# Substitutions in a minibinder against archaeal CheY

Our target is the chemotaxis protein CheY from Archaea: MVNKIMIVDDDPSINYTIKKGIEGLDSNYKIITVESGKKCLDFLEKNQIPDLIILDIMMPELSGWETFQKIREKLTSDKLPIIFLTARKDQVAEKAGGFLGEDYIEKPIKIEELLERIERVLDRTQQKP

Our starting design is a minibinder of 63 residues: MERLRRAYERFREVMSRRFVEFQSDAEARVRSPEERRRLERIIIAFLRAMEALDEAFEELLRQ

The site is a largely helical face of CheY. Its hydrophobic middle consists of W65, F68, V92, A96, F99 and L100, bordered by the charges of E66, R72, R88, D90 and K95. The binder's second helix covers that middle with L39, I43, I44 and L47, while its first helix runs past the target's V92 and K95. Every binder residue we discuss is numbered 54 or lower, and every target residue 57 or higher.

Nothing here is measured: both the structures and the effect of each substitution are computed predictions. Each step is made on the running best and compared with it.

1. We begin with L47→M, and predicted affinity is higher. Leucine, on the second helix, rests against the target's W65 and A96. Methionine keeps both and also reaches V92 and A93, so its longer, flexible chain seems to fill this hydrophobic hollow more fully. M47 joins the running best.

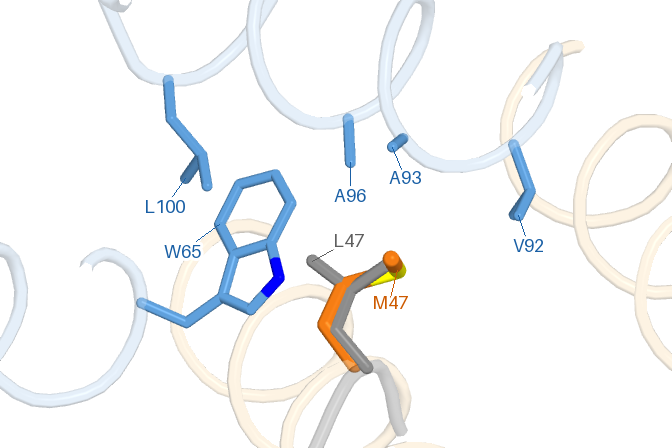
L47→M beside target W65, V92, A93, A96 and L100, with the old side chain gray, the new one orange and target residues blue. In every panel, a dashed line is a polar contact in that particular model; the text counts only contacts that most of the models share.

2. With R37→V, the design ranks about the same. This second-helix arginine forms a salt bridge with the target's D78 but also sits near the positive R72, whereas valine makes no lasting contact. Perhaps losing an attraction and a repulsion together evens out. We keep R37.

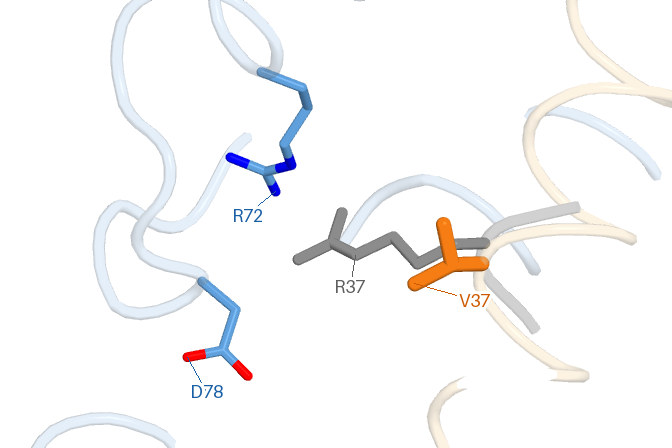
R37→V with target R72 and D78.

3. On the first helix, V20→E leaves predicted affinity essentially unchanged. Both side chains lie against the target's Q91, V92 and K95. Glutamate adds a hydrogen bond to the V92 backbone, but binder F19 loses touch with V92 and E27 loses its salt bridge to K95, which may offset the gain. V20 stays.

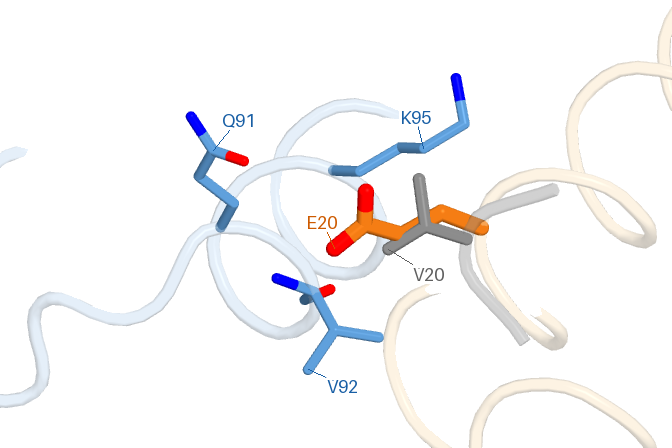
V20→E beside target Q91, V92 and K95.

4. M47→I is predicted to impair binding. Isoleucine still meets the target's W65 and A96 but gives up V92 and A93. Binder S16, F19 and I43 also lose contacts, although E51 gains a salt bridge to R88. As with leucine, a branched chain appears to lack the reach, so we retain methionine.

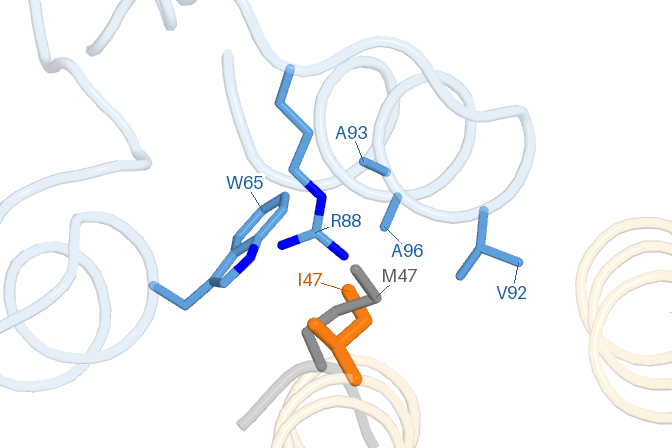
M47→I among target W65, R88, V92, A93 and A96.

5. Next come E40→F and R48→K, and the design ranks far lower. In the running best, E40 pairs with the target's R72 and lies against F99 and L100, while R48 pairs with E66 and hydrogen-bonds to Q69. The variant cannot be placed reliably. Disturbing these polar links on the second helix may be responsible, but we cannot separate the substitutions, and neither is kept.

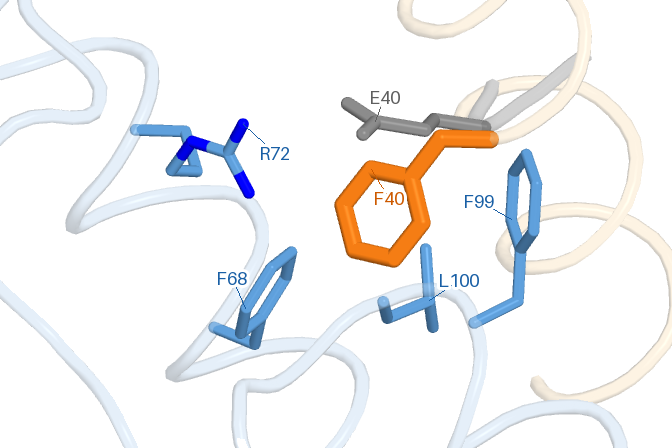
E40→F laid onto the earlier design's pose, with target F68, R72, F99 and L100.

6. Together, I44→Q and M47→S are predicted to destabilize the complex severely. I44 sits against the target's F68, Q69 and L100, and M47 fills the hollow beside W65. The variant has no dependable binding geometry, plausibly because polar side chains are poor partners for this greasy surface. The running best stands.

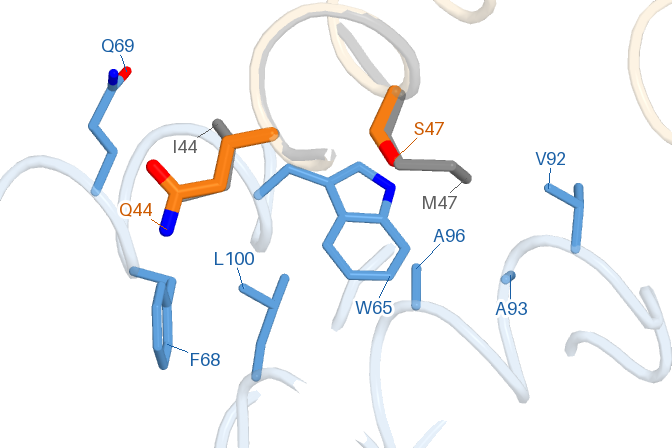
I44→Q and M47→S laid onto the earlier design's pose, with target W65, F68, Q69, V92, A93, A96 and L100.

7. Combining R37→T with M47→Y gives much lower predicted affinity. Arginine's link to the target's D78 and methionine's fit between W65 and A96 give way to an uncertain arrangement. Since position 37 tolerates valine, we might suspect that tyrosine is too bulky at 47, though this pair cannot prove it. We take neither.

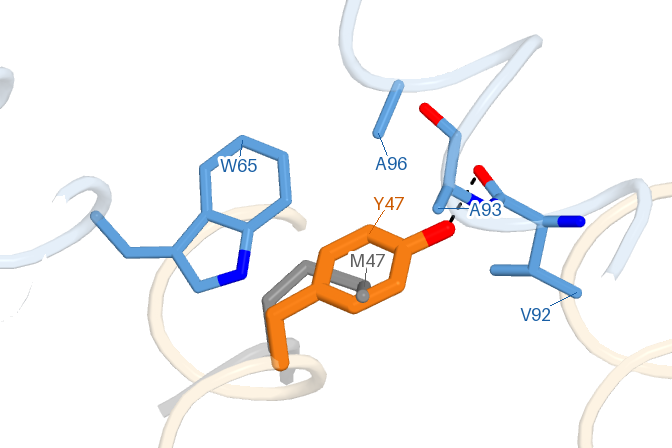
M47→Y with target W65, V92, A93 and A96.

8. The variant with R37→W and I44→N is expected to be a far weaker binder. Its position on CheY is too uncertain for us to read new contacts. Asparagine puts a polar amide where isoleucine meets the target's F68 and L100, a likely cost, but the large tryptophan could also contribute. Both are dropped.

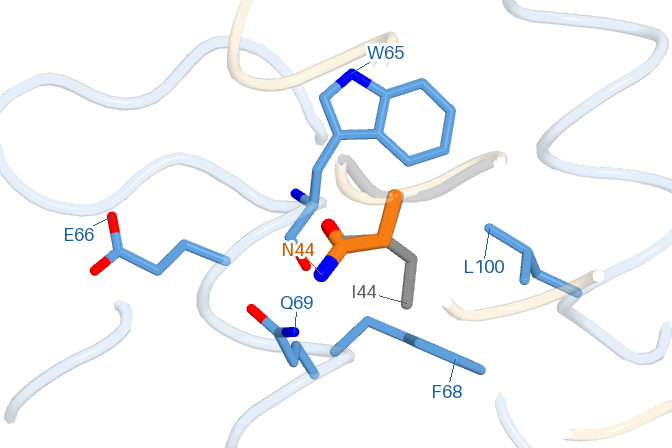
I44→N laid onto the earlier design's pose, with target W65, E66, F68, Q69 and L100.

9. R37→E with E40→D ranks far lower and is set aside. Again there is no trustworthy complex, so we reason from the old contacts. Glutamate at 37 could repel the target's D78, and the shorter aspartate at 40 might struggle to reach R72, F99 and L100.

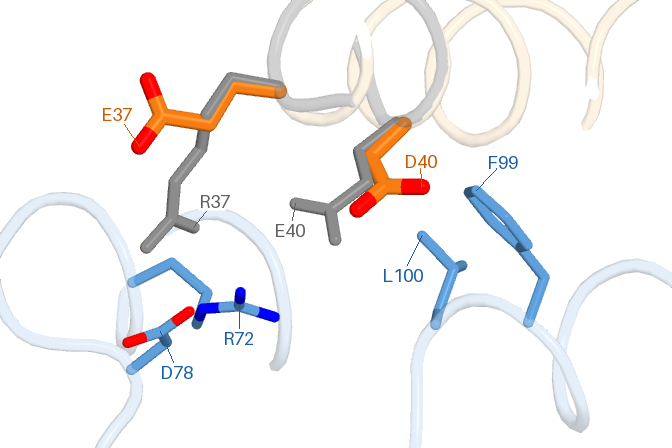
R37→E and E40→D laid onto the earlier design's pose, with target R72, D78, F99 and L100.

10. I44→V and M50→L are predicted to stabilize the complex. Valine keeps the target's Q69 and L100 and trades F68 for W65. Further along the helix, leucine just grazes V92, where methionine has no persistent contact. The helix may settle more comfortably, though we cannot say which substitution matters more. Both enter the running best.

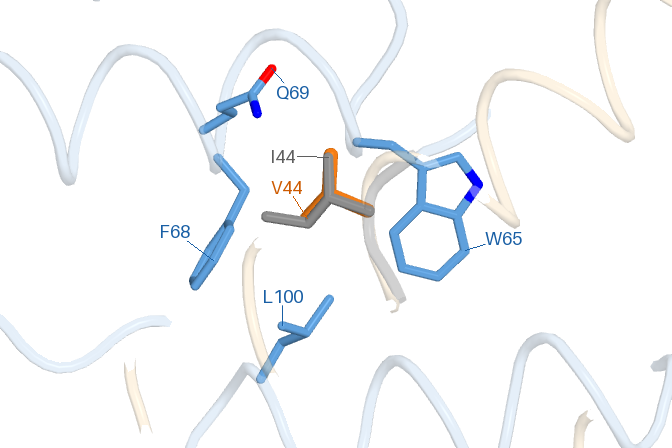
I44→V among target W65, F68, Q69 and L100.

11. With E27→R and R36→G, predicted affinity is much lower. Position 27 still touches the target's F99 but loses its salt bridge to K95. Glycine only brushes F99, giving up arginine's hydrogen bond to that residue's backbone, and binder Q23 loses its bond to the K95 backbone. These losses, and glycine's tendency to loosen helices, could all contribute. We keep neither.

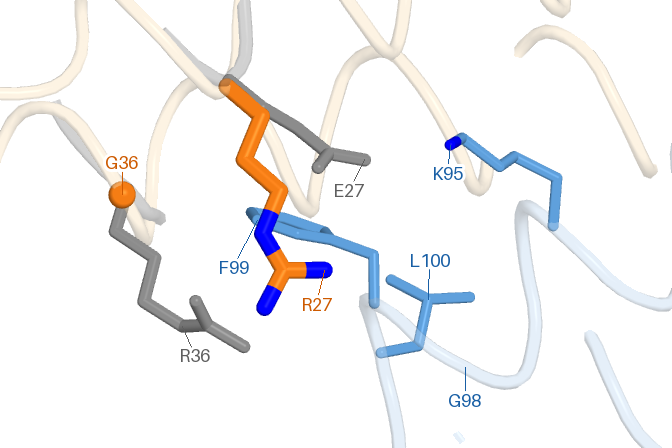
E27→R and R36→G near target K95, G98, F99 and L100.

12. Q23→D together with R36→T is predicted to impair binding greatly. The original residues hydrogen-bond to the target's backbone at K95 and F99, respectively. Aspartate touches both without either bond, and threonine scarcely reaches F99. New packing by binder F19 and E40 apparently cannot make up for this and for contacts lost at S16 and E51. The running best is unchanged.

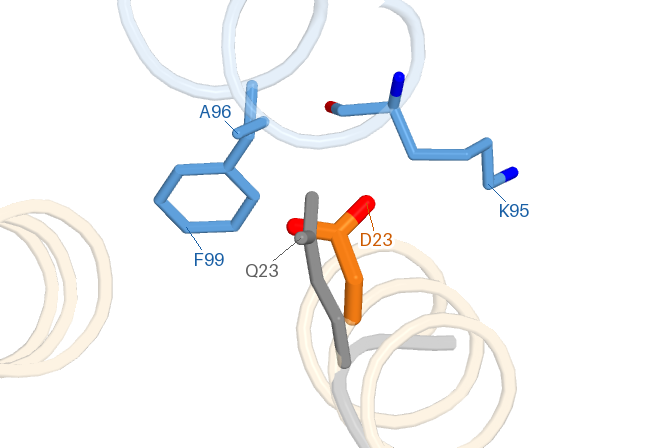
Q23→D beside target K95, A96 and F99.

13. I43→V makes no appreciable difference to predicted affinity. Valine meets the same target residues as isoleucine, A96, F99 and L100, suggesting that a slightly smaller hydrophobic side chain suffices here. We continue with I43.

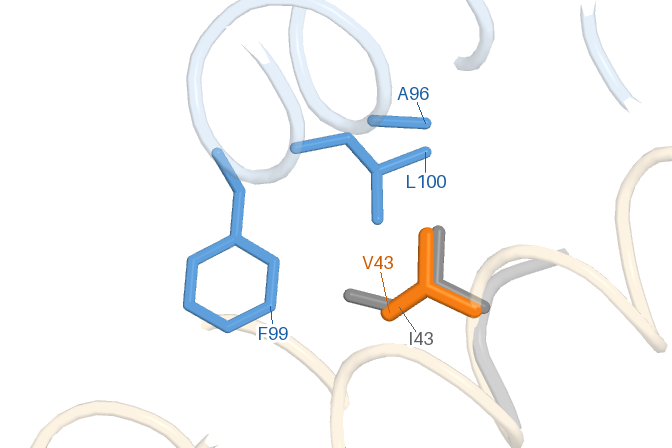
I43→V against target A96, F99 and L100.

14. Pairing E27→V with M47→Y is predicted to destabilize the complex strongly. No reliable arrangement emerges. Valine cannot replace the salt bridge to the target's K95, and tyrosine may crowd methionine's hollow. That fits step 7, but here too tyrosine comes with another substitution. Both are discarded.

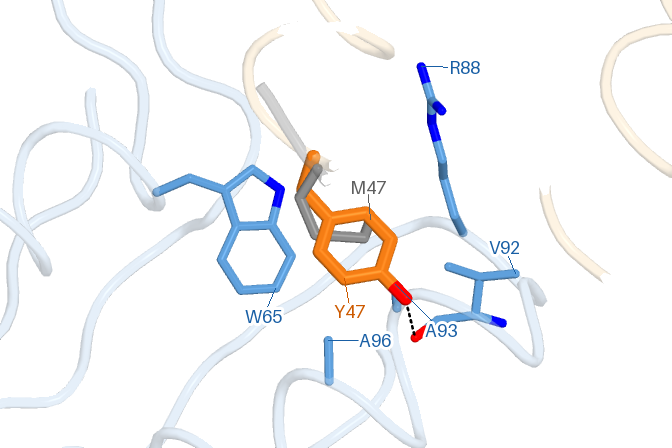
M47→Y with target W65, R88, V92, A93 and A96.

15. The design carrying R37→A and L39→Y ranks lower and is not kept. Alanine removes a positive charge near the target's R72, and tyrosine lies against F99 as leucine does. However, binder Q23 and S24 both lose hydrogen bonds to K95, so the pair may shift how the first helix sits.

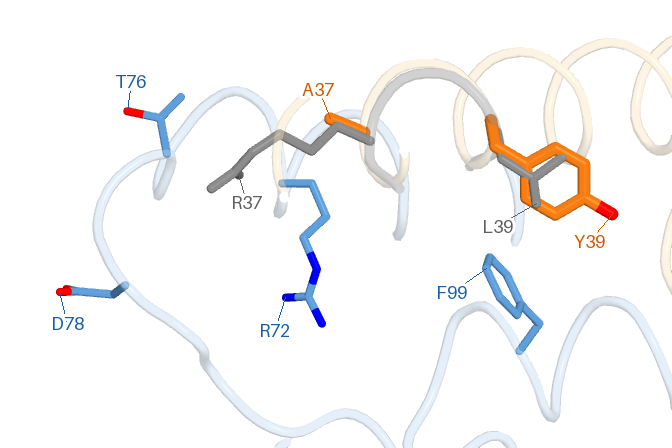
R37→A and L39→Y near target R72, T76, D78 and F99.

16. E40→Y alone is expected to give a weaker binder. Tyrosine preserves glutamate's contacts with the target's F99 and L100, but binder R36 loses its hydrogen bond to the F99 backbone. The ring may be disturbing its neighbor one helical turn away. E40 remains.

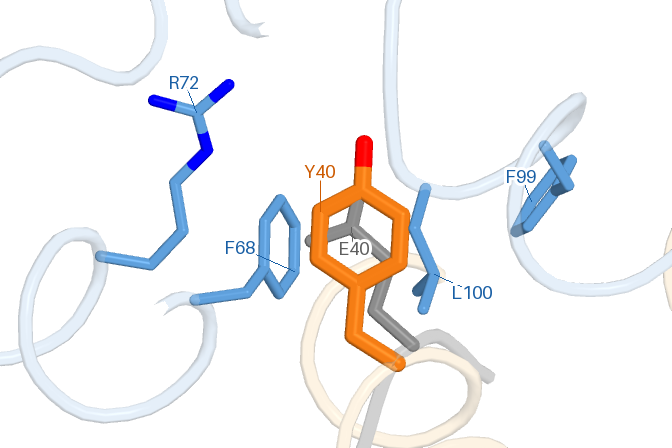
E40→Y among target F68, R72, F99 and L100.

17. After E21→R and V44→Y, predicted affinity is far lower. Position 21, on the first helix, makes no lasting target contact either way. Tyrosine at 44 keeps the target's Q69 and L100 and exchanges W65 for F68. Those contacts alone do not explain so large a drop, though bulk at 44 or the charge reversal might. Neither goes forward.

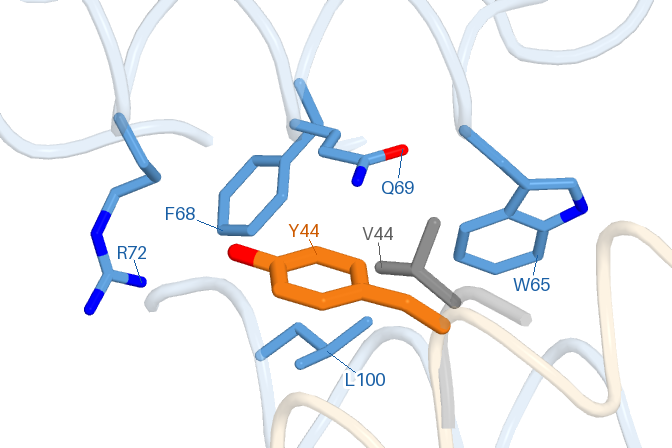
V44→Y with target W65, F68, Q69, R72 and L100.

18. S16→M with E51→Y ranks much lower. Position 16 still touches the target's V92. Glutamate at 51 hydrogen-bonds to S63 and leans on W65, while tyrosine spreads across I57, M58, W65 and R88, bonding to the latter two. Binder D54 gains a salt bridge to R88, and R48 loses its bond to Q69. The contacts offer no clear explanation, and we keep the running best.

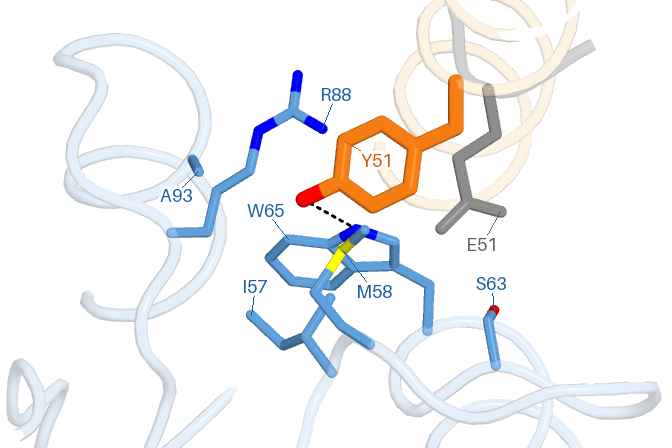
E51→Y beside target I57, M58, S63, W65, R88 and A93.

19. V20→I and E51→D are predicted to improve binding. Isoleucine adds the target's Q91 to valine's contacts with V92 and K95. Aspartate gives up the S63 bond for a hydrogen bond to W65 and a salt bridge with R88. Elsewhere, binder F19 regains V92 and R37 bonds to the R72 backbone, while E40 loses F99 and R48 loses Q69. Fuller packing, the new charge pair or both may help, and both substitutions are kept.

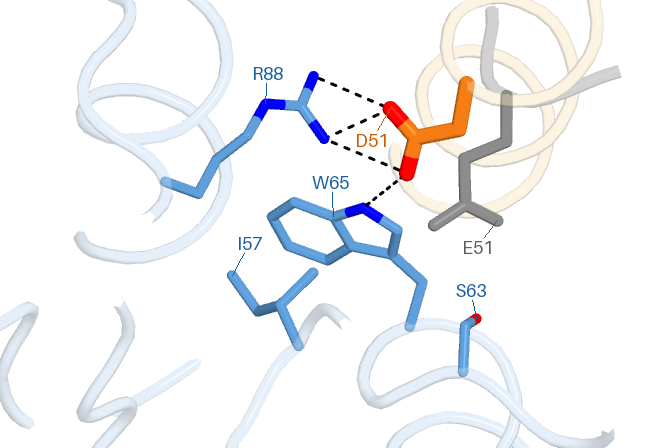
E51→D beside target I57, S63, W65 and R88.

The overall best carries V20→I, I44→V, L47→M, M50→L and E51→D. It ranks far higher than the start, and its interface is predicted with confidence.

Its sequence is: MERLRRAYERFREVMSRRFIEFQSDAEARVRSPEERRRLERIIVAFMRALDALDEAFEELLRQ

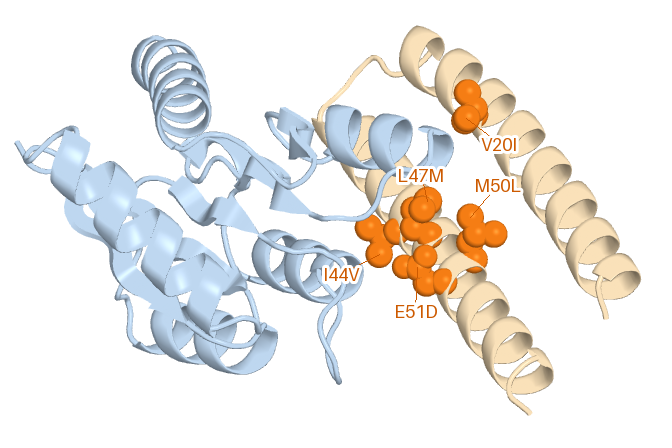
The final complex, with CheY pale blue, the binder pale orange and side chains that differ from the start as orange spheres.

So what does this target want? At the center, the predictions favor nonaromatic hydrophobic side chains on the binder's second helix. Methionine at 47 spans the target's W65, V92, A93 and A96, and is the only gain traced to a single substitution. Isoleucine or valine suits position 43, against A96, F99 and L100. Valine at 44 is favored in combination with leucine at 50, and leucine at 39 covers F99.

Around that center, the predictions favor polar side chains with the right charge and reach. Binder Q23 and R36 bond to the target's backbone, while E27, E40 and R48 pair with its K95, R72 and E66. Aspartate at 51, facing W65 and R88, is favored together with isoleucine at 20, against Q91, V92 and K95.

The predictions argue directly against isoleucine at 47 and tyrosine at 40. Less certainly, because the evidence comes from paired substitutions, they disfavor polar residues or tyrosine at 44 and 47, tyrosine at 39 or 51, shorter side chains at 23, 36 and 40, and loss of the negative charge at 27.